Mutating an antibody Fv against a bacterial ParB/Sulfiredoxin domain protein

The target is a bacterial ParB/Sulfiredoxin domain-containing protein, possibly just one domain of it, with this sequence: MPVIDLAWHLDLPFWANGGKPFKVRPSAVAADRSRYPAQWERTMAADLRFALHARTRSTGQVVILDGIHRLLKASILGWPTVNVRLLTEADLDDIAIAAPR

Its site spans strands, helices and loops, and mixes hydrophobic side chains with several arginines. The binder is an antibody Fv, which starts as: VH: QVQLVQSGAEVKKPGSSVKVSCKASGGNSLLDAFSWVRQAPGQGLEWMGWIIQLLDIANYAQKFQGRVIITADESSNTAYMELNSLKSEDTAVYYCAKGSLRRLSDDGYLSLAAIDIWGQGTMVTVSS VL: DIVLTQTPLSLPVSLGDQASISCRSSQSLLDSDGNTYFHWYLQKPGQSPKLLIYKVSNRASGVPDRFSGSGSGTDFTLKISRVEAEDLGVYFCSQVNSSAEVTFGAGTKLELK

Computed backbone of the complex, before any changes:
């Protein structure tokens, strides 16, 4: 799947800052790695052999469920595409079956 | 700050359906969840379900599975709750609420951490 | 399903009293990430519920320091050091599990004697 079609995710504040969740955009980490060394190291350690998990929204748009560090790494490395696994409704239900007590 | 404004009170007959809207204003984030909670007169709070707007994934309380449909419209920043096959015991104030998210794993899967901001509530009365 | 049991269901007080409300969970609420997603809400008469305490002991924005939360595992407590008139209403405990299922306690009505 083309990285450019998924790149909008990199502008969402997915990552924590100072223990507060959802404050840092992945694109900000790529732009200033010295400010975010832990997120940079995590991104560069990501394993692009594993497909990103995604689903198709009712609008037809593909949204990432898992693998934002892999997407950012692919973008930094200039990859034109990434491997994506589209989860079905049944796949989502299987994940939910592991509910805690 | 963020505010949630719900649609007005409704009077319904048994067997009908109701659809309540909840518009968020003063902020907009795809990384928010909308939750629906009801309160029958003189009773406690009963969670109905939630939706994560970014993922378009809804989760329902077992009691309401098959009767409730929760949706969200990203373009209008509005969540909806539709309750079908209404009975007199469905008479309640229906609240929407905005929730904070957390990760279930190190690199993925979003879930609800807390319910924070609540709408004003919508009274739904079911009577013959 | 996780059940939250609040005690007492009604707590009559005089203004200036200390108050203590208990909530017990049928299962440990300690998550595998080391957090406990257990919260307290206050519903004043005629109003929507409002978040009071999140993750056991953290006061929400604007909540006075006379409110404190404590507990772990299955047993949780909300304390009010000096009850004021604005504190009257119904207090609900709540939990969120890893499947994002939410439960509430039955509520504790804090009311004047």
């Amino acid at each position: 799947m083309p990285v450019i079609d998924l790149a909008w995710h990199l502008d969402l504040p997915f990552w924590a800052n100072g223990g507060k969740p959802f404050k840092v955009r992945p694109s900000a980490v790529a732009a200033d790695r010295s400010r975010y060394p832990a997120q940079w190291e995590r991104t560069m350690a990501a394993d692009l052999r594993f497909a990103l998990h995604a689903r198709t929204r009712s609008t037809g748009q593909v949204v990432i469920l898992d693998g934002i560090h892999r997407l950012l790494k692919a973008s930094i490395l200039g990859w034109p595409t990434v491997n994506v696994r589209l989860l079905t409704e049944a796949d989502l239900d299987d994940i939910a079956i592991a509910a805690p007590r | 700050q963020v505010q949630l404004v719900q649609s007005g009170a409704e009077v319904k007959k048994p067997g009908s359906s109701v659809k309540v809207s909840c518009k968020a204003s003063g902020g907009n984030s795809l990384l928010d969840a909308f939750s629906w909670v009801r309160q029958a007169p003189g009773q406690g709070l009963e969670w109905m379900g939630w939706i994560i707007q970014l993922l378009d994934i809804a989760n329902y309380a077992q009691k309401f599975q098959g009767r409730v449909i929760i949706t969200a419209d990203e373009s209008s920043n509005t969540a909806y709750m539709e309750l079908n096959s209404l009975k007199s015991e469905d008479t309640a104030v229906y609240y929407c609420a905005k929730g904070s998210l957390r990760r279930l794993s190190d690199d993925g899967y979003l879930s609800l951490a807390a319910i924070d901001i609540w709408g004003q509530g919508t009274m739904v009365t079911v009577s013959s | 399903d996780i059940v939250l049991t609040q005690t007492p269901l009604s707590l009559p007080v005089s203004l200036g009293d200390q108050a203590s409300i208990s909530c017990r969970s049928s299962q440990s609420l300690l998550d595998s990430d080391g957090n406990t997603y257990f919260h307290w809400y206050l519903q004043k008469p005629g109003q929507s519920p409002k978040l009071l305490i999140y993750k056991v002991s953290n006061r929400a924005s604007g909540v006075p320091d006379r409110f404190s939360g404590s507990g772990s595992g299955t047993d949780f407590t909300l304390k009010i050091s000096r009850v004021e008139a604005e504190d009257l209403g119904v207090y609900f405990c709540s939990q969120v599990n890893s499947s994002a299922e939410v439960t509430f306690g039955a509520g504790t009505k804090l009311e004047l004697k």

Every structure and effect described here is computed, and none rests on a binding measurement. Residues are numbered sequentially along each chain, not by an antibody scheme. Each step mutates the working design, meaning the best one so far.

What happens when heavy-chain Leu54 goes to Glu and heavy-chain Leu110 to Phe? Leu54, in CDR-H2, sits against target Trp8, Leu12, Phe14 and Val63, and its backbone hydrogen-bonds to target Arg57. Leu110, in CDR-H3, rests on target Phe22. The result is a large predicted loss, and both mutations are dropped. No reliable pose emerges. A charge in a hydrophobic patch is a plausible cause, though the Phe may contribute.

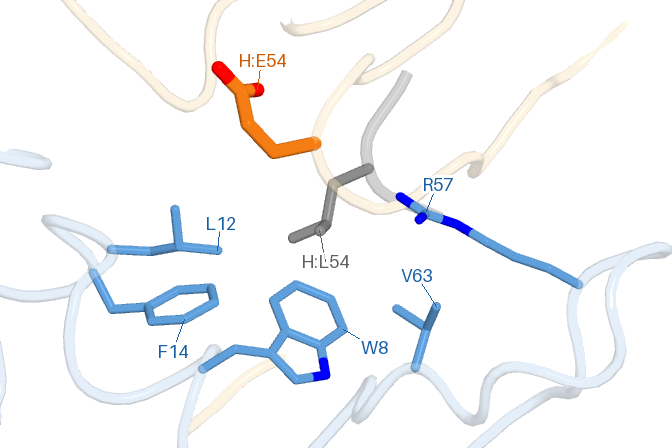
Heavy-chain Leu54 to Glu is shown by target Trp8, Leu12, Phe14 and Val63, with the old side chain gray, the new one orange and target residues blue. Dashes in these pictures mark polar contacts in a single prediction; the text follows the consensus of the predictions, so the two can differ.

What about heavy-chain Asp106 to Glu with light-chain Ser98 to Glu? Asp106 forms a salt bridge with target Arg42, while Ser98 has no lasting contact. Predicted affinity is about level, so the working design stands. Glu106 keeps the salt bridge, suggesting that either acid can serve, and Glu98 meets target Arg101 without evident benefit.

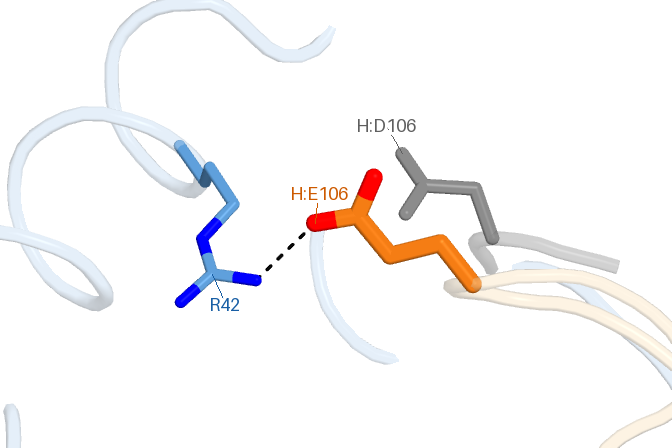
Heavy-chain Asp106 to Glu appears beside target Arg42.

How does the design respond to heavy-chain Leu54 to Ser, heavy-chain Ile57 to Gly and light-chain Ser98 to Val? Leu54 occupies the hydrophobic patch, Ile57 lies against target Arg55 and Leu92, and Ser98 has no regular partner. Predicted affinity falls sharply, and nothing is kept. The complex cannot be modelled with confidence, but both heavy-chain mutations remove nonpolar surface that probably supports the interface.

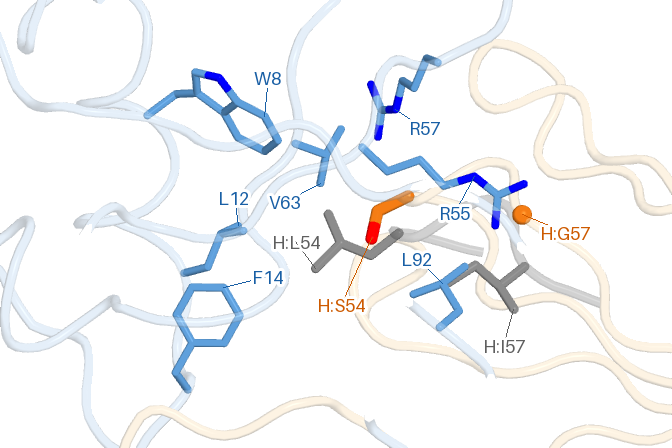
Heavy-chain Leu54 to Ser and Ile57 to Gly are drawn with target Trp8, Phe14, Arg55, Val63 and Leu92.

What follows from heavy-chain Leu30 to Phe, Leu101 to Tyr and Asp106 to Gly? Leu30 grazes target Leu12 and Arg57, Leu101 leans on target Phe22, and Asp106 pairs with target Arg42. This step is expected to reduce affinity greatly and is discarded. Its new contacts are uncertain. Gly cannot make the salt bridge, and either new ring might crowd its surroundings.

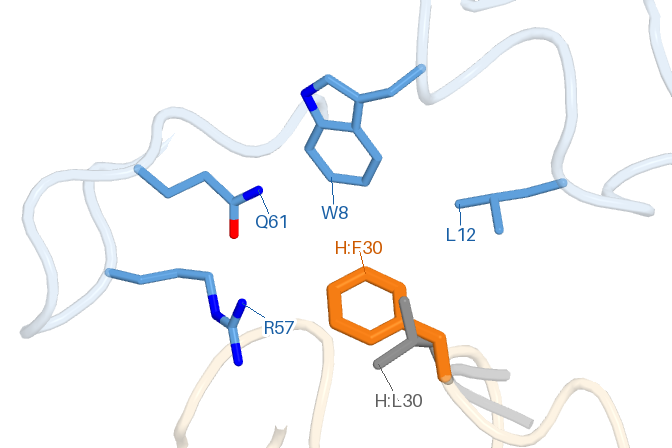
Heavy-chain Leu30 to Phe is shown near target Trp8, Leu12, Arg57 and Gln61.

What is the effect of heavy-chain Leu104 to Ile and light-chain Ser99 to Tyr? Leu104 has no consistent contact, and Ser99 only brushes target Ala96 and Ala99. Predicted affinity hardly moves, and neither is carried forward. Ile104 skims target Ile97, Tyr99 lies against target Ala99 and Arg101, and heavy-chain Asp107 gains a hydrogen bond to the backbone of target Gly67. The contacts do not explain why these additions bring no advantage.

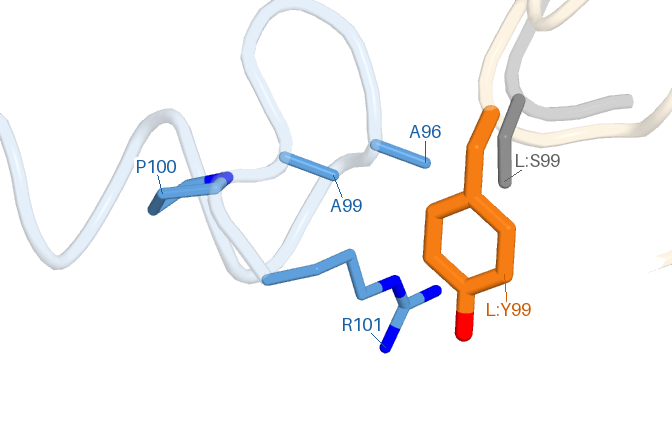
Light-chain Ser99 to Tyr appears with target Ala96, Ala99, Pro100 and Arg101.

Where do heavy-chain Leu54 to Val, Asp56 to Glu and Asp107 to Ser lead? Leu54 sits in the hydrophobic patch. Asp56 rests on target Arg57 and hydrogen-bonds to target Ser58 and, through its own backbone, target Arg55. Asp107 hydrogen-bonds to target His69, close to the like charge of target Asp66. A large predicted loss rules the set out. With no dependable pose, one can only infer that even conservative changes of shape may disturb CDR-H2, or that the His69 contact matters.

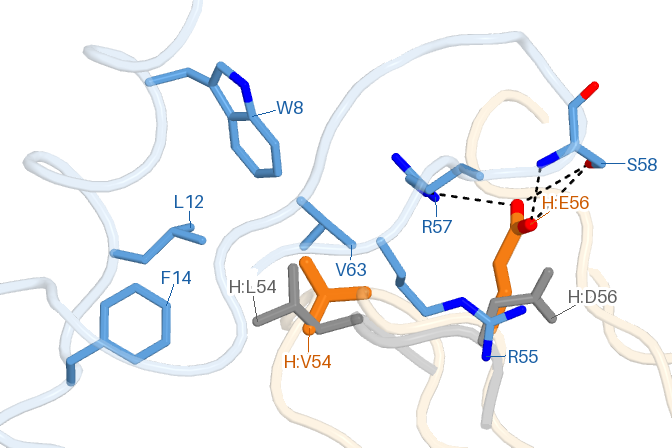
Heavy-chain Leu54 to Val and Asp56 to Glu are shown among target Trp8, Phe14, Arg55, Arg57, Ser58 and Val63.

What if heavy-chain Leu54 goes to Met, with light-chain Ser98 to Trp and Ser99 to Leu? Of these, only Leu54 is firmly engaged, around target Trp8 and Phe14. Predicted affinity falls, and the working design is unchanged. No trustworthy pose is found. Met is nonpolar but may fit less well than branched Leu, or the bulkier light-chain pair may interfere.

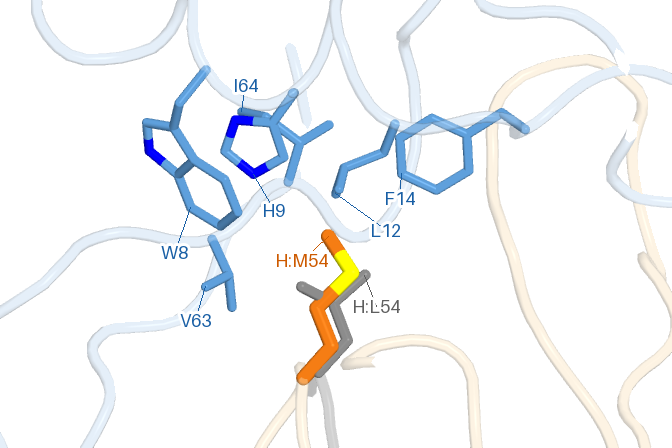
Heavy-chain Leu54 to Met is drawn with target Trp8, Leu12, Phe14 and Val63.

How do heavy-chain Leu101 to Asp, heavy-chain Tyr109 to Phe and light-chain Gln27 to Glu fare? Leu101 touches target Phe22. Tyr109 hydrogen-bonds to target His53 and lies against target Leu65, Asp66 and Ile95, while Gln27 makes no stable contact. Predicted affinity falls steeply, so all three are left behind. The binding geometry is unresolved, but Phe lacks the hydroxyl for the His53 bond, and Asp is probably a poor partner for an aromatic face.

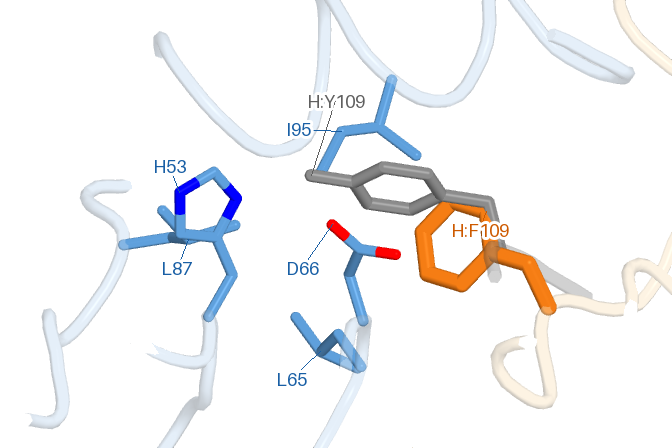
Heavy-chain Tyr109 to Phe appears among target His53, Leu65, Asp66 and Ile95.

What comes of heavy-chain Leu110 to Ile and light-chain Ser99 to Asn? Leu110 contacts target Phe22, and Ser99 lightly meets target Ala96 and Ala99. There is no appreciable predicted change, and the pair is not adopted. Ile110 reaches target Phe14 as well as Phe22, and Asn99 settles against target Ala99. A similarly sized aliphatic residue seems to do the same job at heavy-chain position 110.

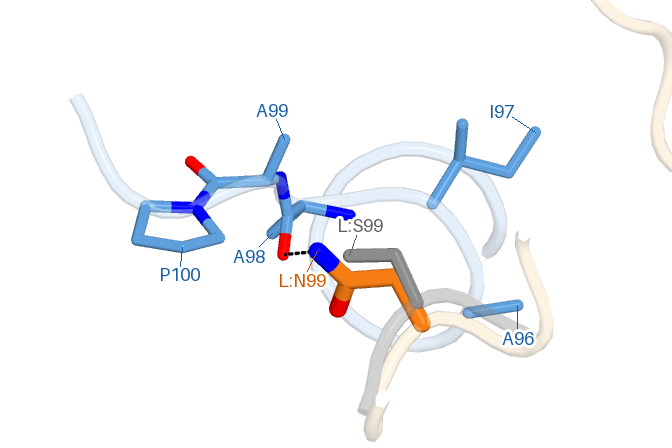
Light-chain Ser99 to Asn is shown along target Ala96 through Pro100.

And what of heavy-chain Leu110 to Tyr with light-chain Ser99 to Ile? The old contacts are again target Phe22 for Leu110 and, faintly, the two target alanines for Ser99. This pair gives a predicted loss and is set aside. It yields no convincing pose. Both steps with a ring at heavy-chain position 110 lose ground, which hints at limited room, though neither tests that mutation alone.

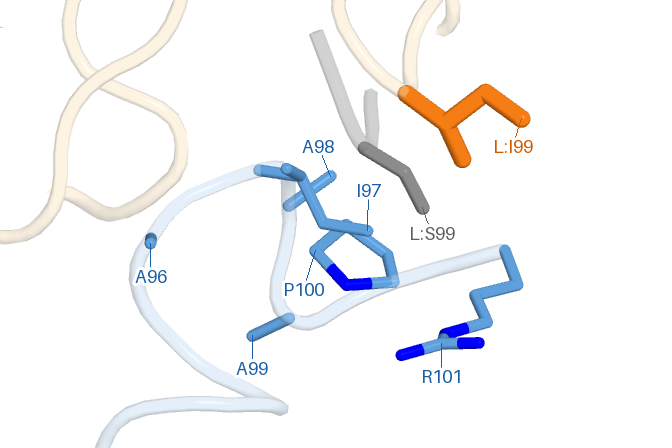
Light-chain Ser99 to Ile is shown along target Ala96 through Arg101.

What do heavy-chain Asp56 to Gly and Asp107 to Tyr do? Asp56 engages target Arg55, Arg57 and Ser58, and Asp107 engages target His69. The mutations are expected to reduce affinity and are not retained. The modelled placement is unreliable, but Gly gives up side-chain hydrogen bonding and may loosen the loop, while Tyr may be too large beside His69.

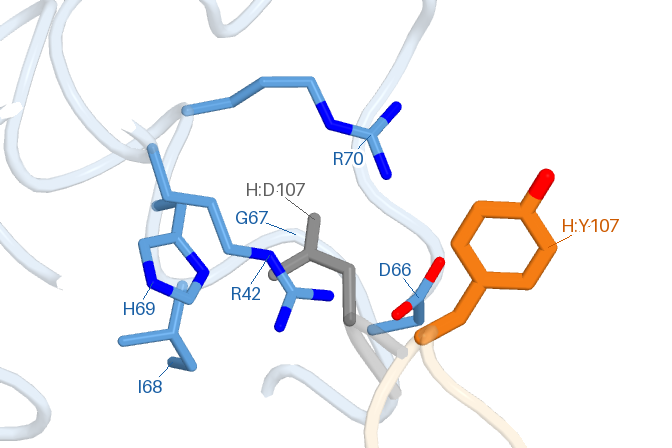
Heavy-chain Asp107 to Tyr is drawn near target Arg42, Asp66 and His69.

How about heavy-chain Leu31 to Val, Asp56 to His and Leu101 to Tyr? Leu31 covers target Pro13 and Phe14, Asp56 sits by target Arg57 and Ser58, and Leu101 meets target Phe22. The predicted loss is large, and the working design stays. No firm pose identifies a cause. Removing an acid beside an arginine could hurt, as could resizing either leucine.

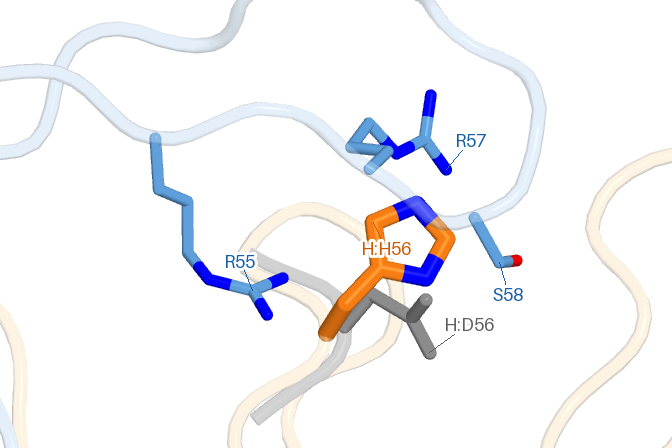
Heavy-chain Asp56 to His, overlaid on the earlier design's pose, appears with target Arg55, Arg57 and Ser58.

What results from heavy-chain Ile57 to Leu, Arg103 to His and Leu104 to Arg? Ile57 contacts target Arg55 and Leu92, Arg103 hydrogen-bonds to the backbone of target Phe14, and Leu104 has no regular partner. Predicted affinity rises greatly, and all three enter the working design. Leu57 now lies against target Arg55 and Ile97. His103 keeps the Phe14 bond and adds contact with target Phe22, while Arg104 just grazes target Ile97. Better packing is a likely reason, but the credit cannot be divided.

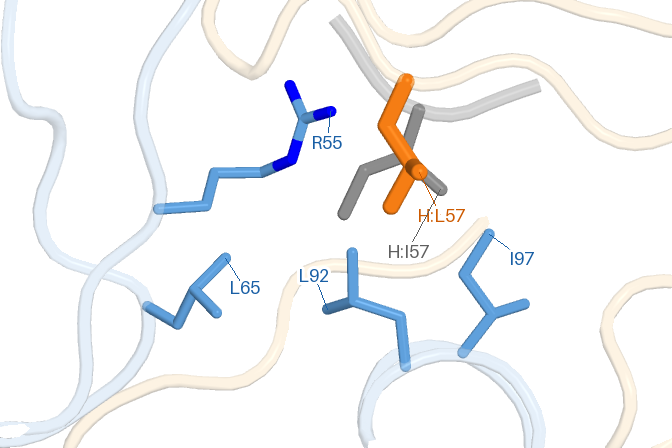
Heavy-chain Ile57 to Leu is shown with target Arg55, Leu65, Leu92 and Ile97.

What happens with heavy-chain Leu55 to Tyr, plus light-chain Ser98 to Leu and Glu101 to Trp? Leu55 rests on target Val63 and Leu65, with a hydrogen bond from its backbone to target Arg55. Neither light-chain residue has a persistent contact. The step brings a predicted gain and is carried forward. Tyr55 keeps the Arg55 bond, adds one to the backbone of target Leu65, and lies against that residue and target Ile97. Trp101 covers target Ala99, Leu98 brushes target Ala96, and heavy-chain Leu57 picks up target Leu92. The added hydrogen bond and wider nonpolar contact may both help.

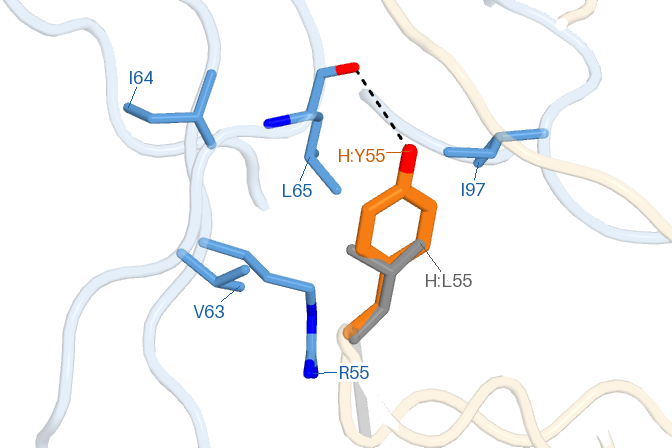
Heavy-chain Leu55 to Tyr appears beside target Arg55, Val63, Leu65 and Ile97.

What about heavy-chain Gly108 to Asp with light-chain Ser99 to Asn? In the working design, Gly108 only skims target Leu65 and Asp66, and Ser99 does the same with target Ala96, Ile97 and Ala99. The pair is expected to enhance affinity, and both are kept. Asp108 presses against target Asp66 despite their like charges, and Asn99 makes only faint contact with target Ala96. These contacts do not explain the gain. Asn99 was earlier part of a neutral pair, which points tentatively to Asp108, but the background has since changed.

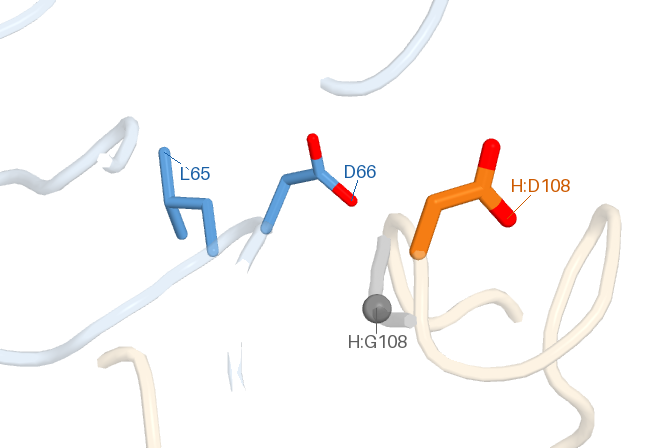
Heavy-chain Gly108 to Asp is drawn with target Leu65 and Asp66.

This working design is the best overall, with a confidently modelled interface and a large predicted gain over the start. Its sequence is: VH: QVQLVQSGAEVKKPGSSVKVSCKASGGNSLLDAFSWVRQAPGQGLEWMGWIIQLYDLANYAQKFQGRVIITADESSNTAYMELNSLKSEDTAVYYCAKGSLRHRSDDDYLSLAAIDIWGQGTMVTVSS VL: DIVLTQTPLSLPVSLGDQASISCRSSQSLLDSDGNTYFHWYLQKPGQSPKLLIYKVSNRASGVPDRFSGSGSGTDFTLKISRVEAEDLGVYFCSQVNLNAWVTFGAGTKLELK

It carries heavy-chain Tyr55, Leu57, His103, Arg104 and Asp108, and light-chain Leu98, Asn99 and Trp101.

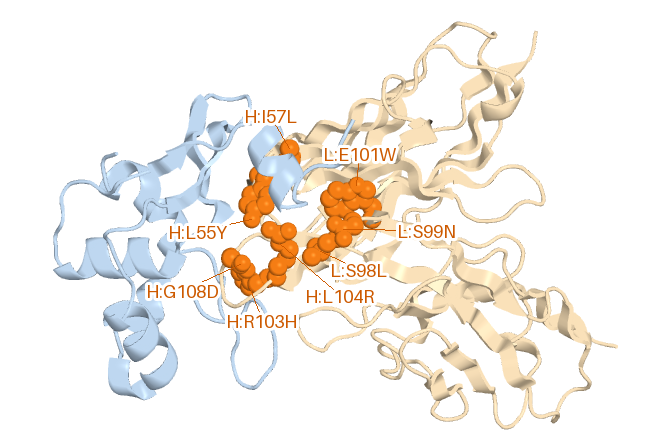
The whole final complex shows the target in pale blue and the binder in pale orange, with side chains that differ from the start as orange spheres.

What, then, does this target want from a binder? The predictions favor an interface carried mainly by the heavy chain. In CDR-H2, backbone hydrogen bonds hold target Arg55 and Arg57, and framework Glu74 adds a salt bridge to the latter. The favored heavy-chain side chains are Leu54 in the patch around target Trp8 and Phe14, Leu31 alongside it, Asp56 at target Ser58, and Tyr55 and Leu57 reaching toward target Ile97.

In CDR-H3, the predictions favor heavy-chain Leu101, His103 and Leu or Ile at 110 around target Phe22. They also favor an acid at heavy-chain 106 for target Arg42, heavy-chain Asp107 for target Arg42 and His69, and heavy-chain Tyr109 for target His53 and Leu65. Heavy-chain Asp108 is accommodated despite the neighboring acid. The light chain contacts little beyond its Trp101 on target Ala99.

The models disfavor combinations that replace heavy-chain Leu54 or Asp56, put Asp or Tyr at heavy-chain 101, place a ring at heavy-chain 110, or strip the acids or the Tyr109 hydroxyl from CDR-H3. Because every step changes several residues, each of these single-position preferences remains an inference.